Scientist: How does a small protein grip a surface that mixes aromatic rings, backbone hydrogen-bonding groups and charges of both signs? That is the problem posed by this site on a translation initiation factor from Giardia intestinalis.

The target sequence is: MNAMSAADAGTSYKCPYRAIHIHIVKKGKKYTTQVVNINQSYNFDKIVKAIKRDLCCSAYVFDETDGTKSIHVRGNYYREIVEWLLRERIVKVKEQIKPHNAVQS

The starting minibinder, 76 residues long, is: MREYRFRNYIFRIYIEDDDAYLTIRERRGTRRYTIDALEDDYTWVLEDFEDEPEDFRRALRRVLRRMRRYIRRYFQ

This is the structural model for those sequences.
């Protein structure tokens, strides 16, 4: 079934949104959720502050040596982070999300 | 702004727009923590480095004590 309505006649584009990579990384007994390839024009300090407030978690901005920024969240917050990114419209469609789990079996 | 060095690590403590920050330059990049000015327990930072050598962890504890003092004086 085609979900497009007549009111959206001008929105027939296929939009190749950038891939947003979410890595669940285990170190010792602990997990880190790492969000990579977010649009670099955002204020990452404000994003981290909002994530910490909304999800009640620990998080930080990570500046890679190549100058790009990523977001690291302490714990396995995959579902919560995906929902948060969509809600805040930092991710436009769920299909942009590329999960990377250490335990994918 | 305060800066401390230990081996190849650089620690920086600064305040911008009434938010405090701790940065740690590491081999692969720099992490930037936002520190709530009212927070007085920073063991959650140490937990991110639980697998590091004890001399590094001691250096980090010293930095965190200095950070607490710096933040308290700034917002007093």
């Amino acid at each position: 079934m085609n979900a497009m309505s007549a009111a959206d006649a001008g929105t027939s584009y296929k939009c190749p949104y950038r891939a947003i990579h979410i890595h669940i990384v285990k170190k010792g007994k602990k997990y880190t959720t790492q969000v990579v390839n977010i649009n670099q024009s955002y204020n990452f300090d404000k994003i981290v502050k909002a994530i910490k407030r909304d999800l009640c978690c620990s998080a930080y901005v990570f500046d890679e040596t190549d100058g790009t920024k990523s977001i690291h969240v302490r714990g396995n917050y995959y579902r919560e982070i995906v929902e948060w990114l969509l809600r805040e419209r930092i991710v436009k469609v769920k299909e942009q999300i590329k999960p990377h789990n250490a335990v994918q079996s | 702004m305060r800066e401390y060095r230990f081996r190849n690590y650089i620690f920086r403590i600064y305040i911008e727009d009434d938010d405090a920050y701790l940065t740690i330059r590491e081999r692969r990049g720099t992490r930037r923590y936002t520190i709530d000015a009212l927070e007085d327990d920073y063991t959650w930072v140490l937990e991110d480095f639980e697998d590091e050598p004890e001399d590094f962890r001691r250096a980090l504890r010293r930095v965190l004590r200095r950070m607490r003092r710096y933040i308290r004086r700034y917002f007093q």

Colleague: Every structure and every verdict on binding here is computed rather than measured. Initially, the binder's fourth strand pairs with the backbone of target Val61 and Asp63, with salt bridges around it. Each candidate is made from the best design so far, the parent sequence.

Scientist: Does editing binder Arg31 to Pro, Tyr33 to Leu, Glu47 to Arg and Glu50 to His compromise binding?

Colleague: Yes, predicted binding falls sharply, and no reliable pose emerges. In the parent sequence, Arg31 and Tyr33 rest against target Tyr60, while Glu47 and Glu50 pair with target Arg74 and Lys30. Proline may distort the strand and the charge reversal may repel, but their effects can't be separated.

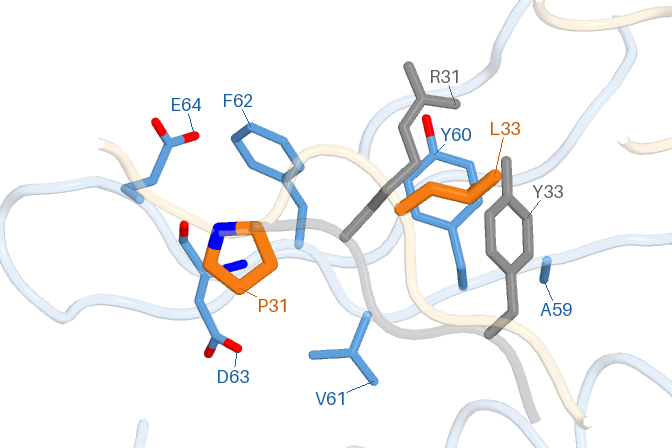
Arg31 to Pro and Tyr33 to Leu are overlaid on the parent pose near target Tyr60 and Phe62, with old side chains gray, new ones orange and target residues blue. Throughout, dashed lines are the polar contacts of just the one model drawn; the text follows the consensus of the predictions, so the two can differ.

Scientist: True or false: Trp44 to Tyr would cost the binder some binding.

Colleague: False; it gains predicted binding and becomes the parent sequence. Tryptophan, in the first helix, only grazes target Ser58 and Arg74, whereas tyrosine settles against Ser58. The smaller ring probably fits better.

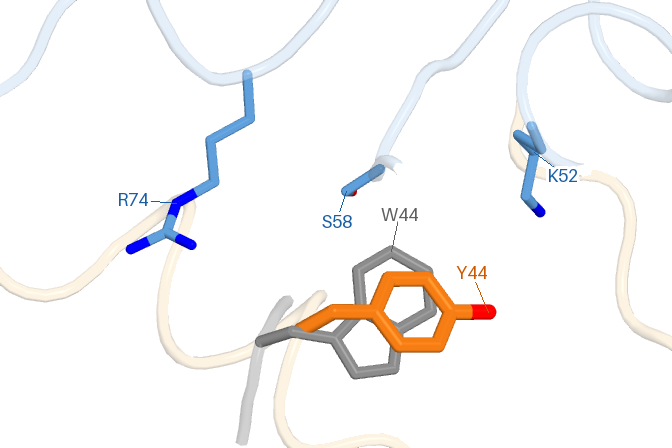
Trp44 to Tyr is shown with target Lys52, Ser58 and Arg74.

Scientist: True or false: the Glu47 to Asp candidate binds less tightly than the parent sequence.

Colleague: False; predicted binding is roughly equal, and the edit isn't kept. Either acid reaches from the first helix to form a salt bridge with target Arg74, so the shorter one apparently suffices.

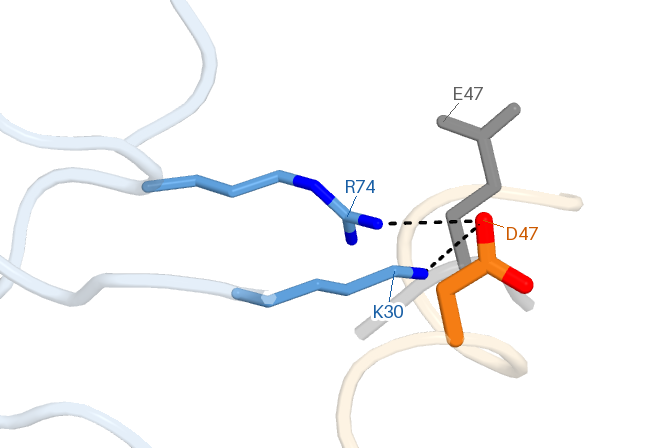
Glu47 to Asp is shown with target Lys30 and Arg74.

Scientist: Does combining Asp19 to Trp, Thr30 to Arg, Arg31 to Leu and Glu52 to Tyr compromise binding?

Colleague: Yes, severely in the prediction, leaving the binder's placement uncertain. The edits remove the acids that pair with target Lys49 and Lys27, along with an arginine lying against target Tyr60 and Phe62. Any of the four could contribute.

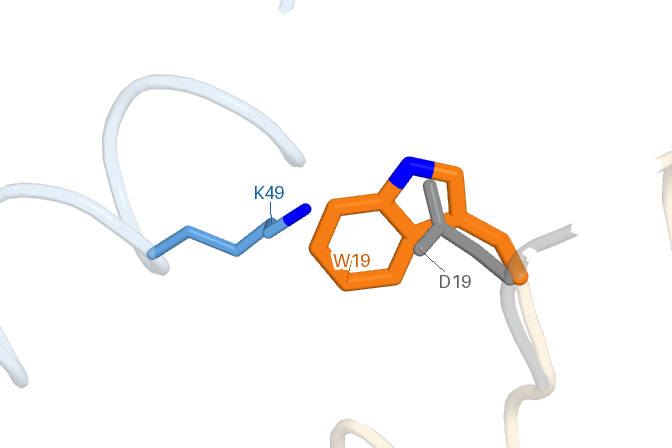
Asp19 to Trp is overlaid on the parent pose beside target Lys49.

Scientist: True or false: Arg2 to Gln would cost some binding.

Colleague: False; modelled binding is retained, and the parent sequence stays. Neither residue at this first-strand position steadily touches the target. Binder Tyr44 gains a backbone hydrogen bond to target Arg74, without evident benefit.

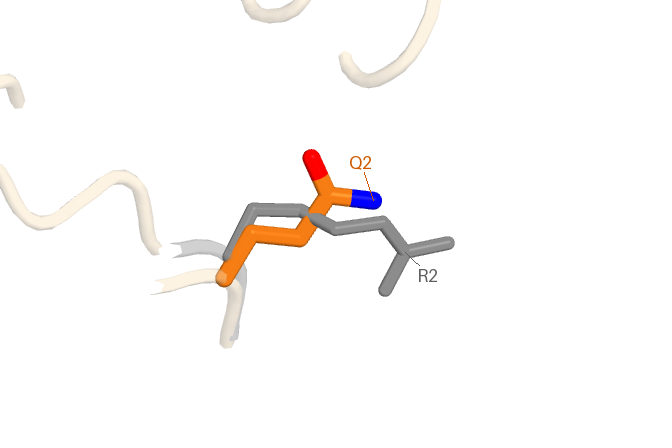
Arg2 to Gln is shown with no target residue close enough to draw.

Scientist: True or false: a candidate with Gly29 to Val, Thr30 to Ile, Tyr33 to Leu and Glu47 to Gly binds less tightly.

Colleague: True, it is predicted to bind far less tightly, with no dependable pose. Three edits alter the pairing strand, one removing the ring against target Tyr60. The fourth removes an acid facing target Arg74, and glycine may also loosen the helix.

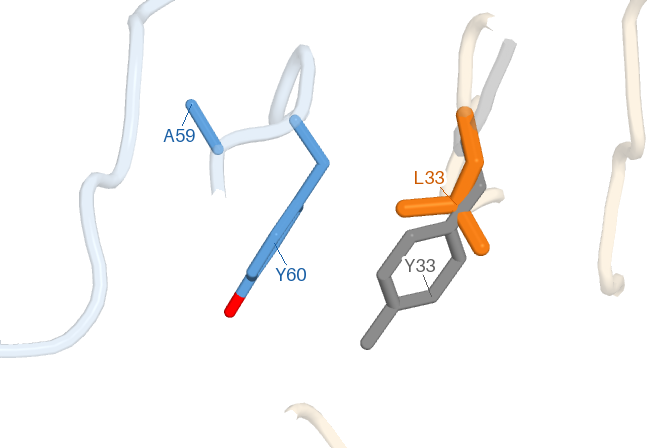
Tyr33 to Leu is shown with target Ala59 and Tyr60.

Scientist: Do Thr23 to Val, Arg28 to Asn, Arg31 to Tyr and Tyr44 to Phe together compromise binding?

Colleague: Yes, the predicted loss is large, though the contacts hardly explain it. Binder position 23 still makes no steady contact, 28 remains peripheral, and Tyr31 still lies against target Tyr60 and Phe62, albeit without arginine's hydrogen bond. Phe44 trades packing against target Ser58 for a backbone hydrogen bond to target Arg74.

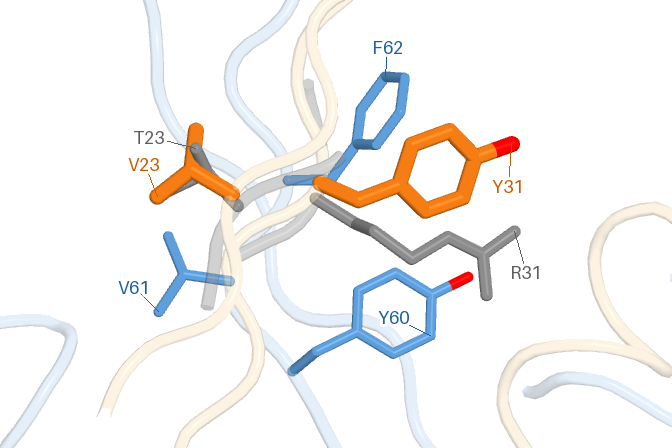
Arg31 to Tyr and Thr23 to Val are shown with target Tyr60, Val61 and Phe62.

Scientist: True or false: Thr30 to Asn alone would cost some binding.

Colleague: True, much of the predicted binding is lost, along with any reliable pose. Thr30 bonds to target Asp63 backbone to backbone, which asparagine could also do in principle. Threonine favors strand geometry more strongly, so it may hold that backbone in position.

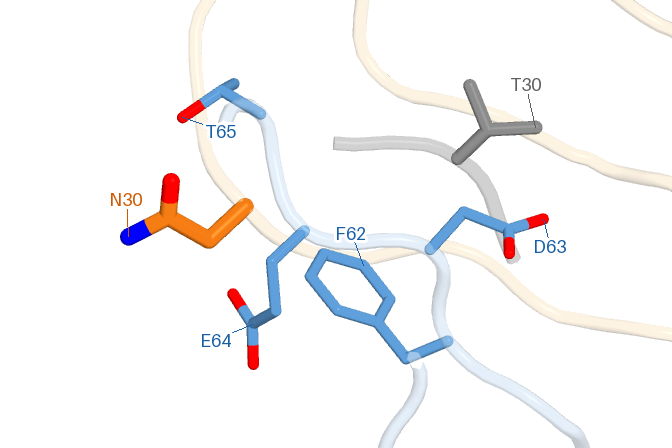
Thr30 to Asn is overlaid on the parent pose near target Phe62, Asp63, Glu64 and Thr65.

Scientist: True or false: with Tyr33 to Gln, Tyr44 to Glu, Glu47 to His and Asp51 to Glu, the binder holds less tightly.

Colleague: True, far less tightly by prediction, and it can't be placed with confidence. The rings that meet target Tyr60 and Ser58 disappear, as does an acid paired with target Arg74. Binder Asp51 only skims the target, though no edit is isolated here.

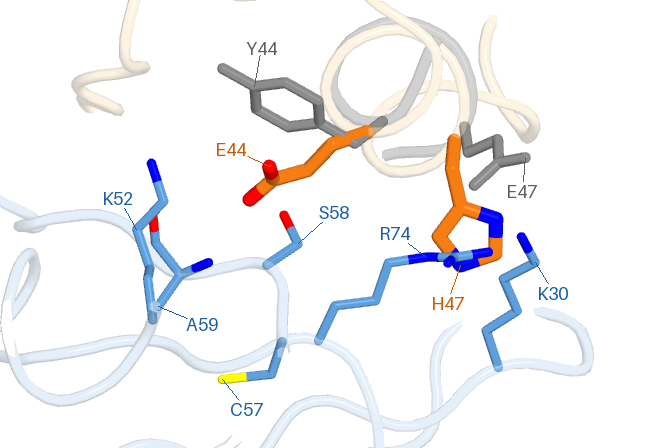
Tyr44 to Glu and Glu47 to His are overlaid on the parent pose near target Lys30, Lys52, Ser58 and Arg74.

Scientist: Does Thr34 to Val compromise binding relative to the parent sequence?

Colleague: No, it's a predicted improvement, and it is carried forward. This fourth-strand position keeps its backbone hydrogen bond to target Lys52 and its contact with Lys49, and now also meets target Asp45. Binder Asp19 gains packing against Lys49 too. Replacing a hydroxyl with a methyl probably improves the fit while preserving the branched shape that strands favor.

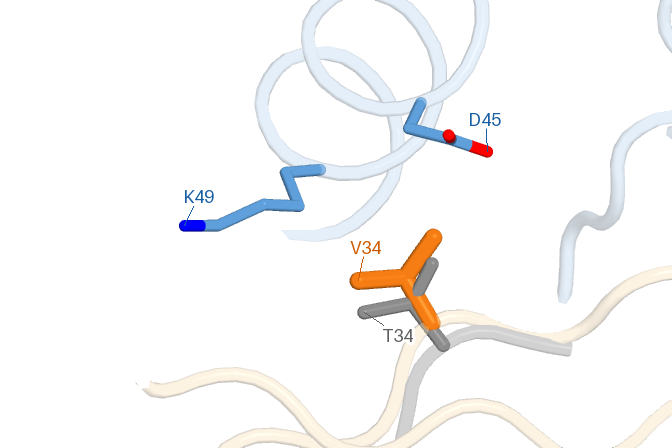
Thr34 to Val is shown with target Asp45 and Lys49.

Scientist: True or false: Tyr33 to Phe would cost some binding.

Colleague: True, predicted binding drops. Both rings rest against target Tyr60, so the hydroxyl seems to help in a way the contacts don't reveal.

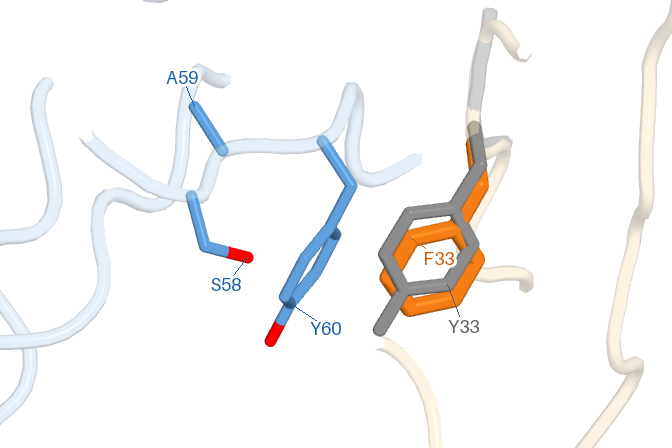
Tyr33 to Phe is shown with target Ser58, Ala59 and Tyr60.

Scientist: True or false: the Tyr33 to Val candidate binds less tightly than the parent sequence.

Colleague: True, it is expected to bind far less tightly, and its pose is uncertain. Valine suits a strand, but probably cannot replace a broad ring against target Tyr60.

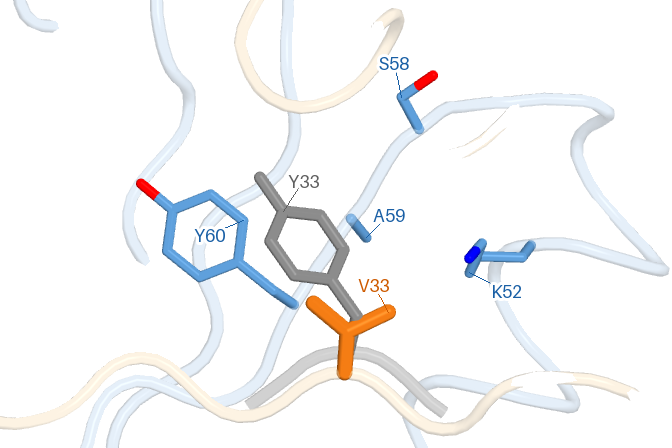
Tyr33 to Val is shown with target Lys52, Ser58, Ala59 and Tyr60.

Scientist: Does combining Tyr21 to Arg, Leu38 to Gln, Glu47 to Asp and Ala59 to Val compromise binding?

Colleague: No, predicted binding improves, and all four enter the parent sequence. On the third strand, Arg21 forms a salt bridge with target Asp45, where tyrosine simply packed. Binder Gln38 and Val59 make no steady contact, and Asp47 loses the bridge to target Arg74. Elsewhere, binder Val34 reaches target Val48, while binder Glu16 comes near the like-charged Asp45. The new bridge plausibly helps, but it isn't tested alone.

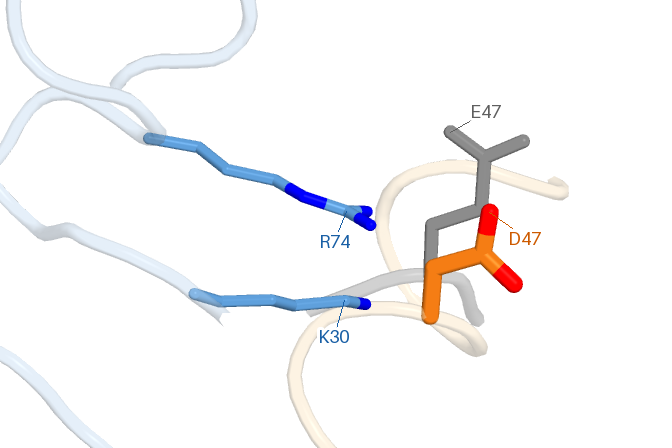
Glu47 to Asp is shown beside target Lys30 and Arg74.

Scientist: True or false: Ile13 to Phe would cost some binding.

Colleague: False; computed binding is about the same, so the parent sequence stands. This second-strand position has no steady target contact with either side chain.

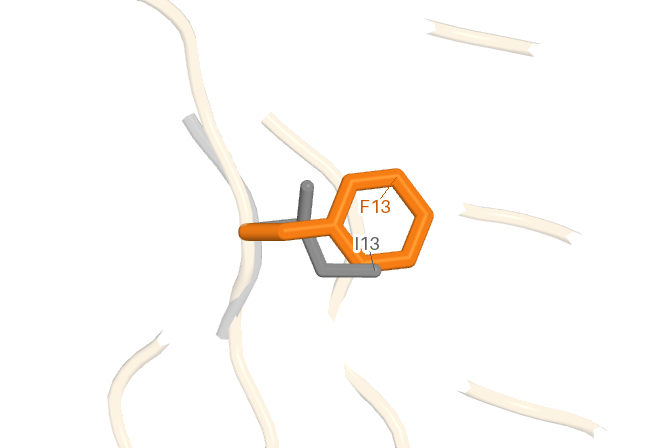
Ile13 to Phe is shown with no target residue within drawing range.

Scientist: True or false: Thr30 to Asn, made in this newer parent sequence, gives a looser binder.

Colleague: True, predicted binding is again far weaker, with no trustworthy pose. The intervening gains apparently can't compensate for changing the residue that pairs with target Asp63.

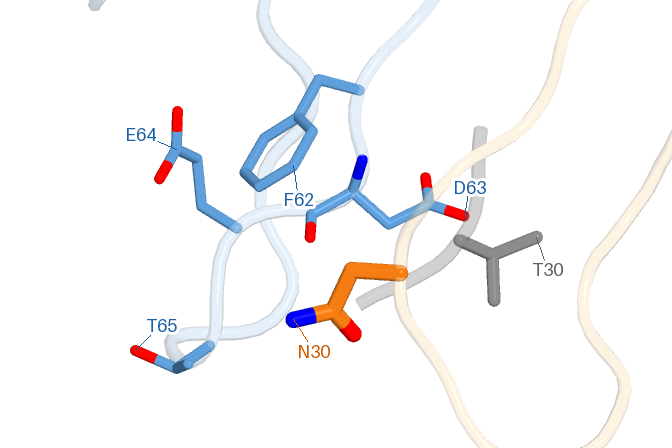
Thr30 to Asn is shown with target Phe62, Asp63, Glu64 and Thr65.

Scientist: Does Tyr33 to Val compromise binding in this background?

Colleague: Yes, the predicted loss is large here too, and the placement is unresolved. That strengthens the inference that target Tyr60 needs an aromatic partner here.

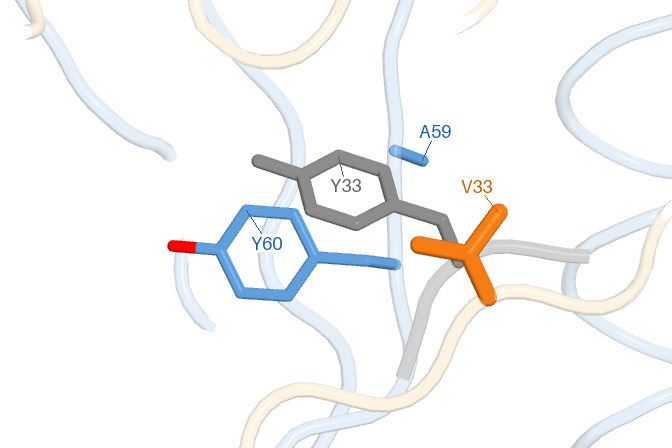
Tyr33 to Val is shown with target Ala59 and Tyr60.

Scientist: True or false: Arg21 to Asn, Glu39 to Asp, Asp47 to Gln and Glu50 to Asp would together cost some binding.

Colleague: True, a great deal of modelled binding is lost. Binder positions 21 and 39 lose their salt bridges to target Asp45 and Lys52. Asp50 keeps the bridge to target Lys30 but not the packing, and Gln47 adds a backbone hydrogen bond to that lysine. Lost charge and shorter reach may share the blame.

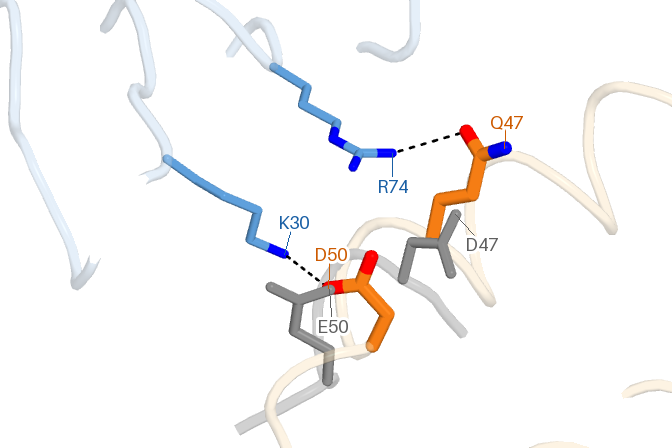
Asp47 to Gln and Glu50 to Asp are shown with target Lys30 and Arg74.

Scientist: True or false: the Arg32 to Leu candidate binds less tightly.

Colleague: True, it is predicted to bind less tightly. Leucine preserves the fourth strand's backbone pairing and packing with target Val61, but forfeits salt bridges to target Asp45 and Asp63. Arginine's charge therefore seems to add to the grip.

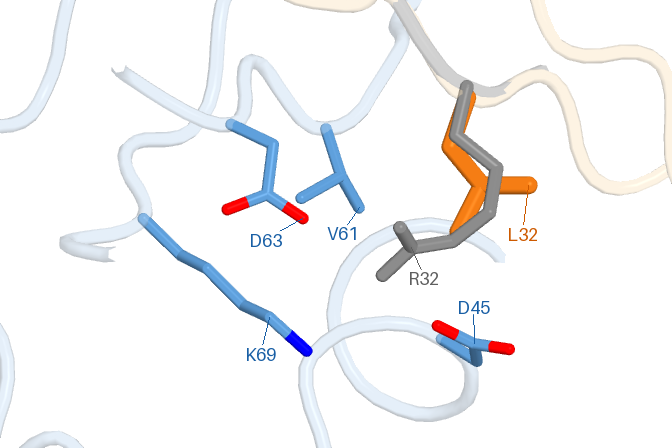
Arg32 to Leu is shown with target Asp45, Val61, Asp63 and Lys69.

Scientist: Does Glu50 to Ser compromise binding?

Colleague: Yes, heavily in the prediction, and no convincing pose remains. From its loop, Glu50 lies against target Lys30 and pairs with its charge. Serine is short and neutral, so it probably does neither.

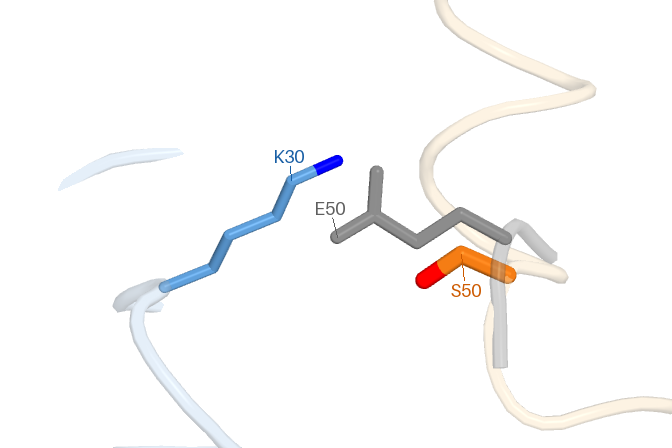
Glu50 to Ser is overlaid on the parent pose beside target Lys30.

Scientist: Which design comes out best overall?

Colleague: The one carrying Tyr21 to Arg, Thr34 to Val, Leu38 to Gln, Trp44 to Tyr, Glu47 to Asp and Ala59 to Val. Its predicted binding is far better than the starting design's, and its interface is confidently modelled.

Its sequence is: MREYRFRNYIFRIYIEDDDARLTIRERRGTRRYVIDAQEDDYTYVLDDFEDEPEDFRRVLRRVLRRMRRYIRRYFQ

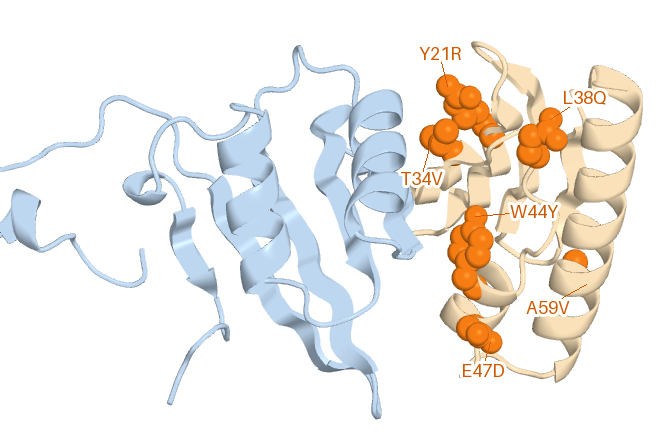
The final complex is shown with the target pale blue, the binder pale orange and side chains that differ from the start as orange spheres.

Scientist: So what does this target want from a binder?

Colleague: The predictions favor a strand paired with target Val61 and Asp63. Along it, they prefer strand-forming Thr30, positively charged Arg32 between target Asp45 and Asp63, aromatic Tyr33 against target Tyr60, and nonpolar Val34 against the target helix. Binder Arg31 covers target Tyr60 and Phe62, though it is never edited alone.

Around that strand, they favor Tyr44 against target Ser58 and acidic Glu50 at target Lys30. Binder Asp19, Arg21, Glu39 and Asp48 complement target Lys49, Asp45, Lys52 and Arg74 respectively, although their individual worth is untested. The edits to avoid, by these predictions, are asparagine at binder position 30, losing the ring or even the hydroxyl at 33, and removing the charge at 32 or 50.